# Tuning a nanobody against a plant GroES

Our target was GroES from a flowering plant, a member of the co-chaperonin family that helps other proteins fold.

The target sequence: MAKRLIPSLNRVLVEKIIPPSKTTAGILLPEKSSKLNSGKVVAVGPGTHDLSGNKIPVGVKEGDTVLLPEYGGTEVKLGEKEYHLYRDEDILGTLHD

The site we looked at combined strands, loops and short helical stretches, and our binder was a nanobody of 123 residues.

The starting design: QVQLVESGGGLVQAGGSLRLSCAASGRLDSFLIVGWFRQAPGKERESVAAIAISRNRTHYADSVKGRFTISRDNSKNTVYLQMNSLKPEDTAVYYCAALRPIPGNPLYGKWYWGQGTQVTVSS

Predicted structure:
Amino acid sequence: MAKRLIPSLNRVLVEKIIPPSKTTAGILLPEKSSKLNSGKVVAVGPGTHDLSGNKIPVGVKEGDTVLLPEYGGTEVKLGEKEYHLYRDEDILGTLHD
Amino acid sequence: QVQLVESGGGLVQAGGSLRLSCAASGRLDSFLIVGWFRQAPGKERESVAAIAISRNRTHYADSVKGRFTISRDNSKNTVYLQMNSLKPEDTAVYYCAALRPIPGNPLYGKWYWGQGTQVTVSS
């Protein structure tokens, strides 16, 4: 799976997550809550360099759950699975329990 | 149970400046996003500026780029909106809003809203 695409530069390969409407035990989530546009990082690029030649590494790592912008990202199909490429700078943050 | 309190609104002449403050009742780093929205009479509420807290990334509406700057002071748990070169079209009630993750449900969040502060720009 990870062998099929290694992102270049500051790109991050993400598998989007569709949050469930209920917990596994059937407990309803609060009706006033908003589903976050989130994804799981499956691969990261090596990063970029600034104008002075300093390395700018990607700010997320494989396995992170990340908050994504509402728009953007490039859809990529690898086999039967759909992924999205984002620039590291467009990722809004990391989600934690 | 998150409280957001805006301040700094008022009446200003076109071309002038105002600085809005949004004081949060909790730590800023507990939010995913903090931002400013505005609503003029007879119009829908629109996003003005936002900051993704953990990455310190900013976003601005096209209508305010180059004139408005969003910033924060973590020690005061406060987010600011510096509004320069104000135009009559900027007249609105400005709202602070923050997105917080739901404990135990990290794929969900809840928006909290302040009460708003009036900004009026006279020609």
């Amino acid at each position: 799976m990870a062998k099929r695409l290694i992102p270049s530069l500051n790109r991050v390969l993400v598998e989007k997550i569709i949050p469930p409407s209920k917990t596994t035990a059937g407990i309803l989530l609060p009706e006033k809550s908003s589903k976050l546009n989130s994804g799981k990082v499956v691969a990261v690029g090596p990063g970029t360099h600034d104008l002075s030649g300093n390395k700018i590494p990607v700010g997320v790592k494989e396995g992170d759950t990340v908050l994504l912008p509402e728009y953007g990202g490039t859809e990529v199909k690898l086999g039967e699975k759909e992924y999205h490429l984002y620039r590291d700078e467009d990722i809004l943050g990391t989600l934690h329990d | 149970q998150v409280q957001l309190v805006e301040s700094g609104g008022g009446l200003v002449q076109a071309g002038g400046s105002l600085r809005l403050s949004c004081a949060a009742s909790g730590r800023l780093d507990s939010f995913l996003i903090v931002g400013w929205f505005r609503q003029a009479p007879g119009k829908e509420r629109e996003s003005v500026a936002a900051i993704a807290i953990s990455r310190n990334r900013t976003h601005y509406a096209d209508s305010v780029k180059g004139r408005f700057t969003i910033s924060r002071d973590n020690s005061k748990n406060t987010v600011y909106l510096q509004m320069n070169s104000l135009k009559p079209e900027d007249t609105a009630v400005y709202y602070c809003a923050a997105l917080r993750p739901i404990p135990g449900n990290p794929l969900y969040g809840k928006w909290y809203w302040g009460q708003g502060t009036q900004v009026t720009v006279s020609s």

We numbered each chain sequentially, without an antibody numbering scheme. At the outset, the binder's CDR2 faced the target's Asp88 to Gly93, and CDR1 reached the target's Leu67 and Leu95. CDR3 lay along the target's loops from Ile17 to Leu36 and touched its terminal Asp97.

All the structures and effects here came from a computer model and remain unverified predictions. Each new design was made from, and compared with, the best one so far, which we'll call the working design.

## R55F + R57M

Following R55F + R57M, the target was predicted to be bound far worse than by the working design. In CDR2, Arg55 had formed a salt bridge with the target's Asp88 and hydrogen bonds to the backbone of Asp88 and Ile91, while Arg57 rested against the target's Glu89. Afterward, the model could not place the binder reliably. Phenylalanine and methionine bring no positive charge to this acidic stretch, a plausible cause, though we could not divide the blame between them.

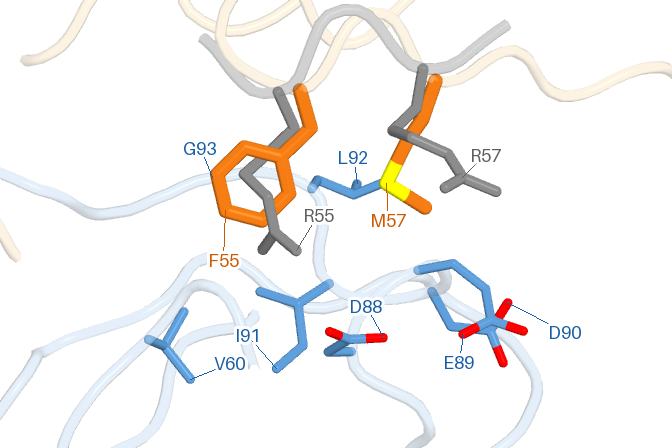
R55F + R57M near the target's Asp88, Glu89 and Ile91, with old side chains in gray, new ones in orange and target residues in blue. Here and below, any dashes link polar atoms that lie close in one sampled model; the text follows the consensus of the predictions, so the two can differ.

## G109Q

We checked G109Q in silico, and it looked like a major downgrade. Gly109 in CDR3 had made a backbone-to-backbone hydrogen bond with the target's Ser34; with glutamine, no trustworthy complex emerged. Glycine lets backbones approach closely and adopt unusual angles, and a side chain may have interfered with either.

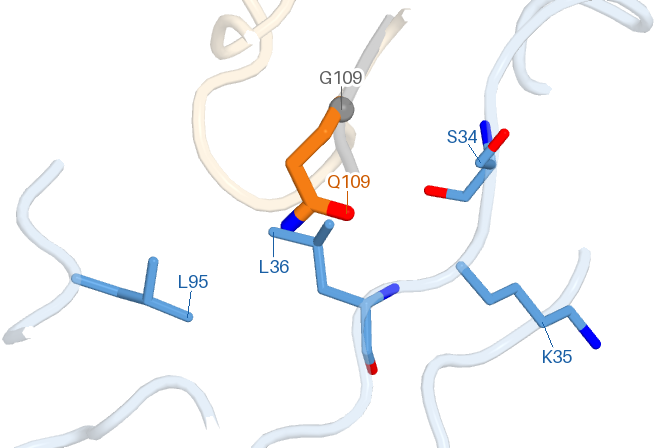
G109Q, laid onto the earlier design's pose, near the target's Ser34, Lys35 and Leu36.

## I33L + S54Q

The bottom line on I33L + S54Q was improved predicted binding. Ile33 in CDR1 had only grazed the target's Leu67 and Leu92, whereas leucine settled against Leu92. Ser54 in CDR2 had hardly reached the target, whereas the longer glutamine hydrogen-bonded to the backbone of the target's Thr94. Either the hydrophobic fit or the polar reach could have helped, and we carried both mutations into the working design.

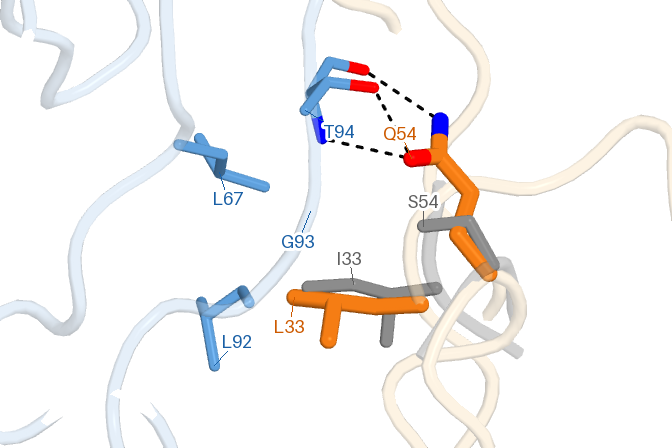
I33L + S54Q beside the target's Leu67, Leu92, Gly93 and Thr94.

## L32D

The L32D variant's engagement with the target likely faded sharply. Leu32 in CDR1 had nestled against the target's Leu67 and Leu95, and with aspartate the binder's position became uncertain. Burying a charge between leucines is costly, which probably explained the result. We kept Leu32.

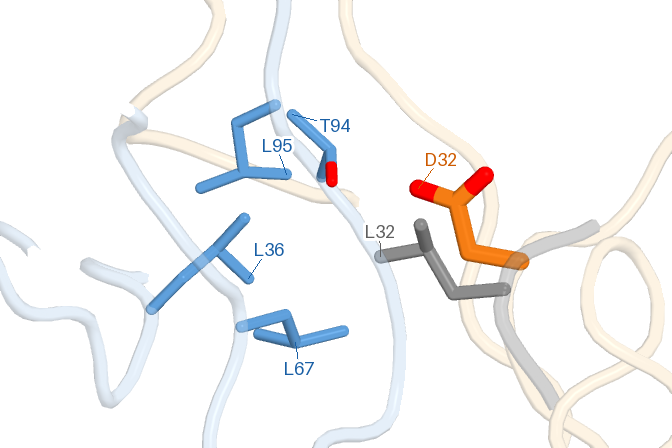
L32D near the target's Leu36, Leu67 and Leu95.

## G109Y

From what the model said, G109Y likely diminished binding greatly. Where glycine had bonded to the backbone of the target's Ser34, tyrosine left no dependable binding arrangement. An aromatic ring fared as badly as polar glutamine, suggesting a lack of room.

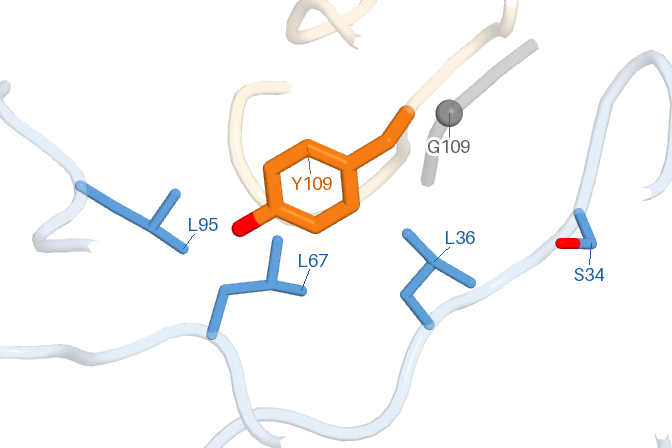
G109Y near the target's Ser34, Leu36, Leu67 and Leu95.

## Q54R + Y108E

Per the model, binding after Q54R + Y108E moved steeply downward, and the complex could not be predicted with confidence. Gln54 had supplied the hydrogen bond to the target's Thr94. Tyr108 in CDR3 had touched the target's Pro19, Leu29, Ser34 and Lys35 and hydrogen-bonded to the backbone of Pro20. Glutamate is a poor substitute for a ring among prolines and leucine, but Arg54 may also have contributed. We kept neither.

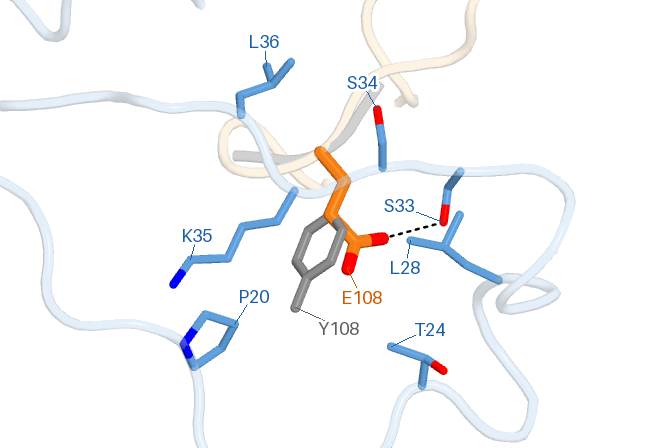
Y108E near the target's Pro20, Ser33, Ser34 and Lys35.

## A52I

With A52I, the nanobody was expected to hold the target far less well than the working design did. The methyl group of Ala52 in CDR2 had sat against the target's Leu92, and with isoleucine the model found no convincing placement. Both residues are hydrophobic, so the branched side chain was probably too bulky.

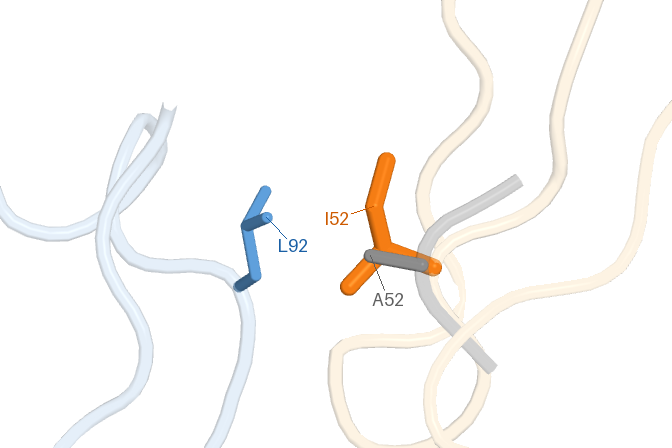
A52I beside the target's Leu92.

## L107T

Checked in silico, L107T looked like a downgrade. Threonine preserved this CDR3 position's contacts with the target's Ile17 and Pro19 and its backbone hydrogen bond with Leu36. The binder's Tyr108 even gained a contact with the target's Pro20. The contacts therefore did not explain the loss, although a smaller, more polar side chain might cover that hydrophobic patch less well. Leu107 stayed.

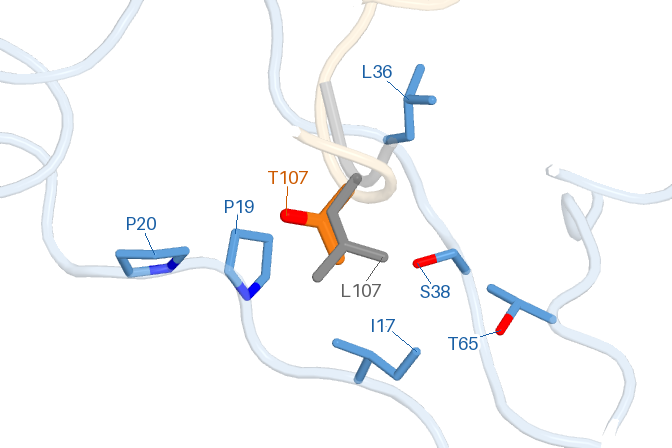
L107T near the target's Ile17, Pro19 and Leu36.

## G104A

For G104A, the bottom line was poorer predicted binding. Neither glycine nor alanine at this CDR3 position touched the target consistently, so the contacts offered no explanation. Perhaps the loop needed glycine's flexibility to take its shape, and we left it in place.

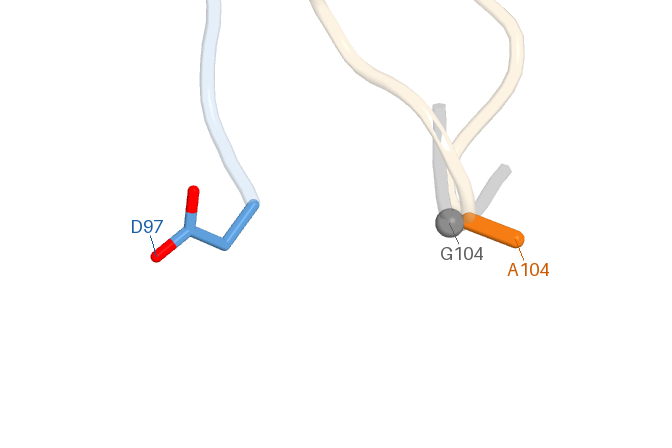
G104A with the target's Asp97.

## R57Y + P106R

The R57Y + P106R variant's engagement with the target likely remained steady. In the working design, Arg57 had a salt bridge to the target's Asp88 and a hydrogen bond to the backbone of Glu89; tyrosine lost both and simply leaned on Glu89. In CDR3, Pro106 had touched only the target's Asp97. Arginine there reached Thr65, Leu95 and His96 too, and engaged Asp97 through a salt bridge and a hydrogen bond from its own backbone. A loss and a gain may have cancelled, and the working design was unchanged.

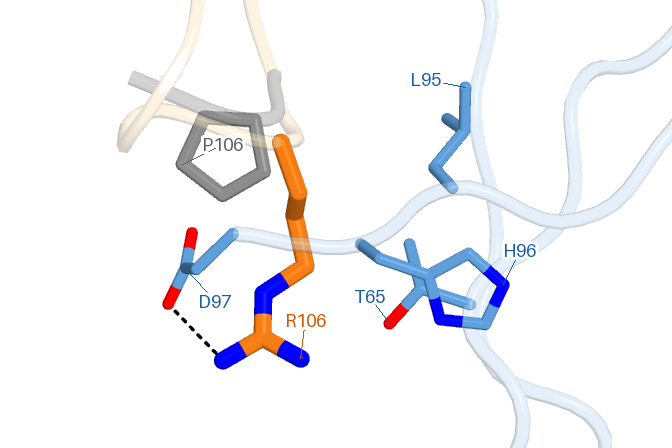
P106R near the target's Thr65, Leu95, His96 and Asp97.

## K110I

According to the model, K110I likely enhanced binding. Lys110 in CDR3 had merely brushed the target's Lys32, while isoleucine lay against Pro30, Lys32 and Ser33. Removing a positive charge near another lysine and adding nonpolar surface beside a proline could both have helped. Elsewhere, the binder's Leu33, His59 and Tyr108 gained contacts with the target's Leu67, Asp90 and Lys22, respectively. This became the working design.

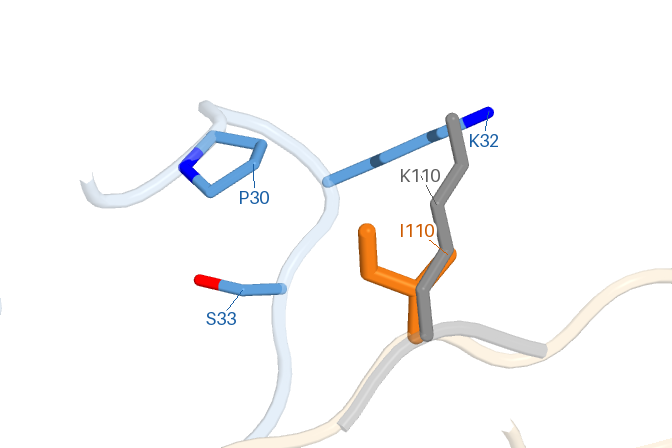
K110I beside the target's Pro30, Lys32 and Ser33.

## Y108F

Modelled binding after Y108F moved neither up nor down. Tyrosine had hydrogen-bonded to the backbone of the target's Pro20 and Lys22. Phenylalanine lost those bonds and the contacts with Ser33 and Ser34, but stayed against Pro19, Lys22, Leu29 and Lys35 and also touched Pro20 and Ala25. The ring apparently mattered more than the hydroxyl. With nothing gained, we kept tyrosine.

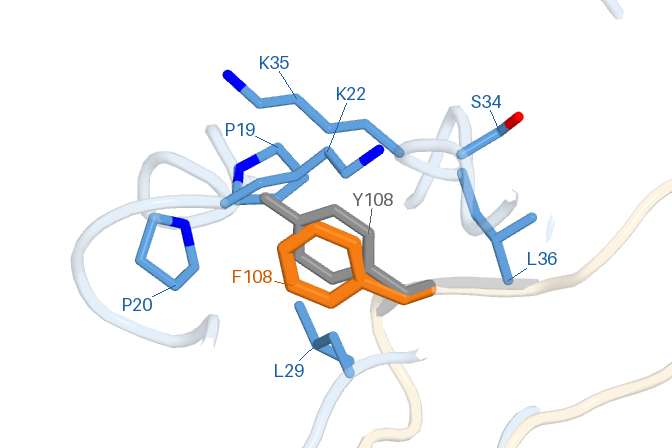
Y108F among the target's Pro19, Pro20, Lys22, Leu29 and Lys35.

## R57H + Y108T

Following R57H + Y108T, the target was predicted to be bound much more weakly. His57 kept arginine's contact with the target's Glu89 and added a hydrogen bond to its backbone. Thr108, however, touched only the target's Leu29 and Ser34, losing the rest of tyrosine's contacts and its hydrogen bonds. The binder's Leu33 and Arg55 also came away from the target's Leu92, and Leu33 from Leu67. The missing ring was the likelier cause, though neither mutation was tested alone, and neither was kept.

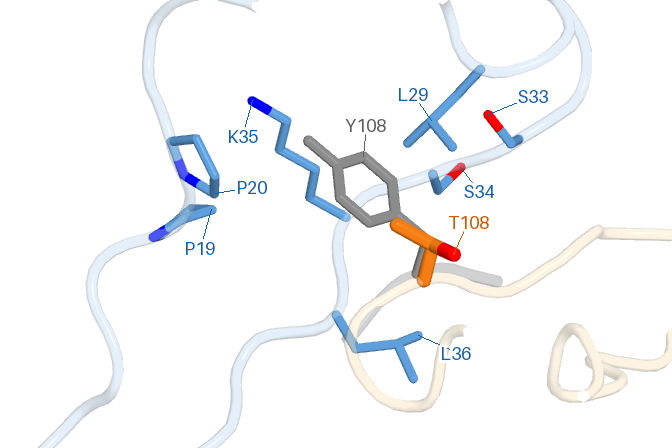
Y108T near the target's Pro19, Pro20, Leu29 and Ser34.

## P106R

We checked P106R by itself in silico, and it looked like an upgrade. Proline had touched the target's His96 and Asp97. Arginine also reached Leu95, hydrogen-bonded to Thr65 and formed a salt bridge with Asp97. Its backbone bonded to Asp97 as well, which proline, lacking an amide hydrogen, cannot do as a donor. These gains seemed to outweigh the loss of packing between the binder's Leu32 and the target's Leu67, and between the binder's Arg55 and the target's Asp88.

Arg106 joined the working design. The result hinted that R57Y had masked its benefit earlier, although K110I had been added in between.

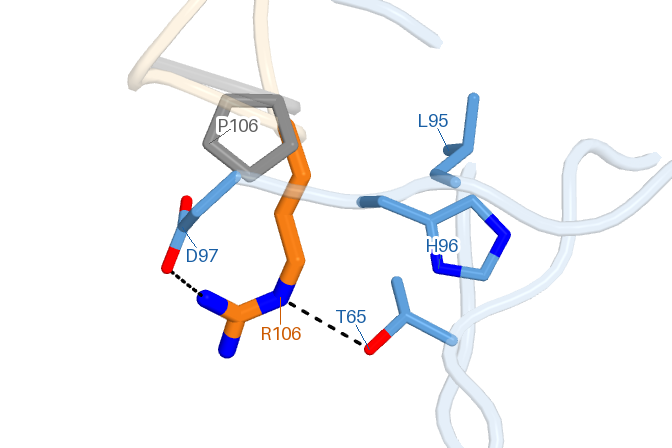
P106R alongside the target's Thr65, Leu95, His96 and Asp97.

## R106K

The bottom line on R106K was essentially unaffected binding in the model. Lysine kept the contacts with the target's Thr65, Leu95, His96 and Asp97, including the hydrogen bonds to Thr65 and Asp97, but not the salt bridge. That particular bridge thus seemed dispensable for a long, positively charged side chain. We stayed with arginine.

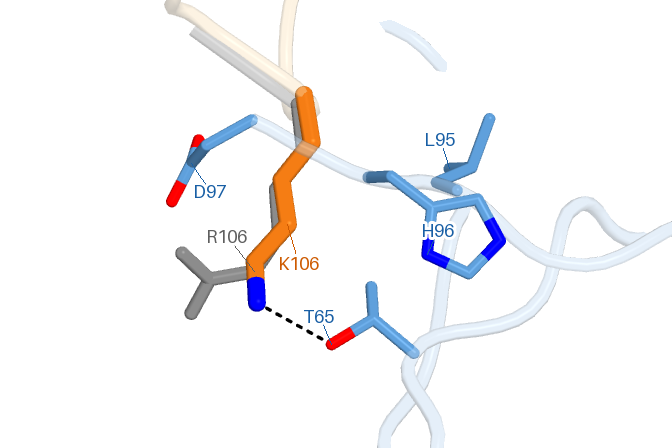
R106K near the target's Thr65, Leu95, His96 and Asp97.

## R106N

The R106N variant's engagement with the target likely faded. Asparagine still touched the target's Leu95 and His96 but lost Thr65 and Asp97 entirely. The packing that the binder's Leu32 and Arg55 had given up returned, evidently without compensating. Asparagine is both shorter and uncharged, so reach, charge or both may have mattered. Arg106 remained.

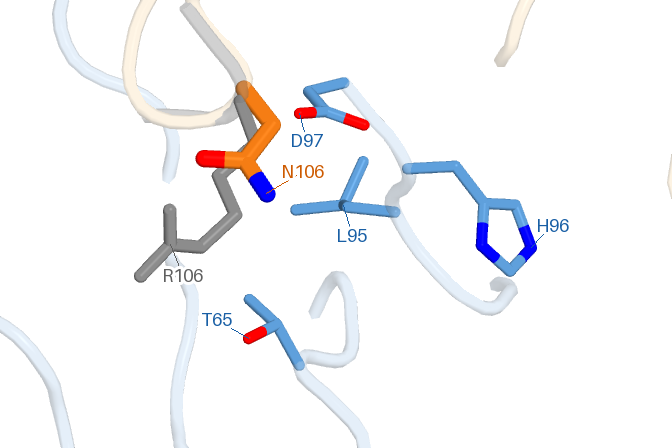
R106N near the target's Thr65, Leu95, His96 and Asp97.

## G109H

From what the model said, G109H likely weakened binding severely. Glycine's backbone bond with the target's Ser34 gave way to a complex too uncertain to interpret. Histidine's ring, though smaller than tyrosine's, was apparently no easier to accommodate.

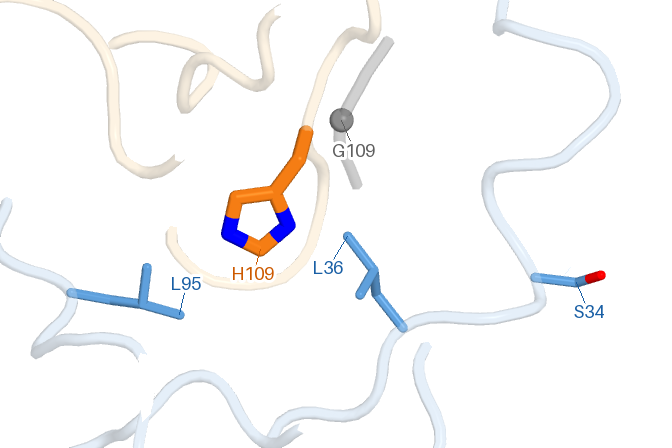
G109H near the target's Ser34, Leu36 and Leu95.

## G109R

Per the model, binding after G109R moved far downward. Again, glycine's close approach to the target's Ser34 was replaced by no reliable arrangement. Polar, aromatic and charged replacements had all fared alike, pointing to space or backbone geometry as the constraint, although no small side chain was tried. Gly109 stayed.

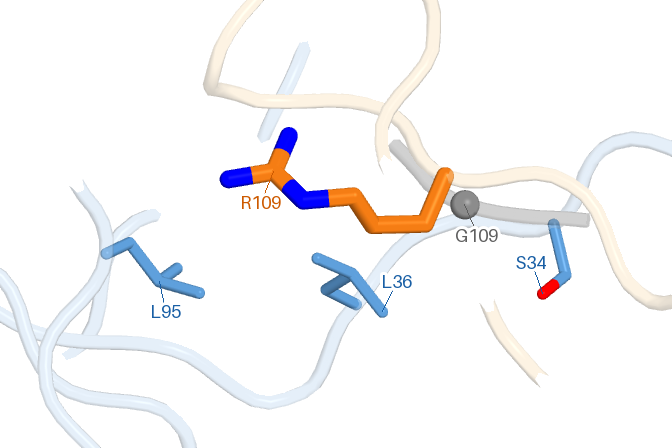
G109R near the target's Ser34, Leu36 and Leu95.

## The resulting design

The best design overall carried I33L + S54Q + P106R + K110I. It was predicted to bind far better than the starting nanobody, with a confidently modelled interface.

Its sequence: QVQLVESGGGLVQAGGSLRLSCAASGRLDSFLLVGWFRQAPGKERESVAAIAIQRNRTHYADSVKGRFTISRDNSKNTVYLQMNSLKPEDTAVYYCAALRPIPGNRLYGIWYWGQGTQVTVSS

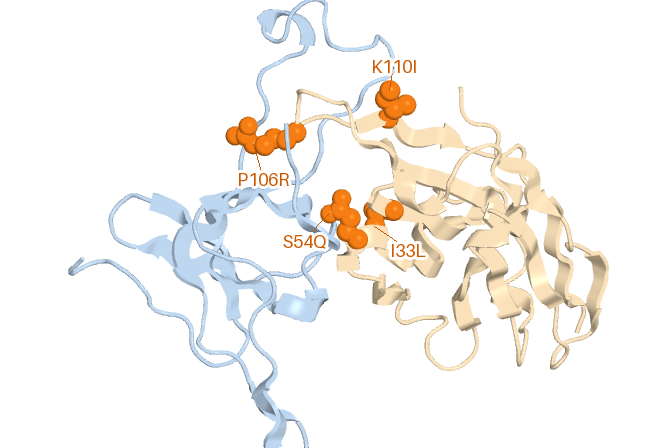
The whole final complex, with the target in pale blue, the binder in pale orange and side chains that differ from the start as orange spheres.

## What this target wants from a binder

In CDR3, the predictions favored leucine at 107 against the target's Ile17 and Pro19, an aromatic ring at 108 among Pro19, Leu29 and Lys35, and glycine at 109 beside the backbone of Ser34. They also favored a long, positive side chain at 106, reaching the target's Thr65 and Asp97, and isoleucine at 110, next to its Pro30.

In CDR1 and CDR2, they favored leucine at 32 and a small residue at 52 against the target's exposed leucines, with arginines at 55 and 57 facing its acidic stretch. Those arginines were never changed singly, so their separate roles remained uncertain. Leu33 and Gln54 were supported only as a pair, and Gln54's hydrogen bond was not among the final contacts.

The predictions argued against bulk at 52 or 109, a negative charge at 32, a short polar residue at 106 or 107, and replacing Gly104, even though it made no steady contact. They also disfavored both designs that removed the ring at 108, and the one that stripped the charge from 55 and 57 together.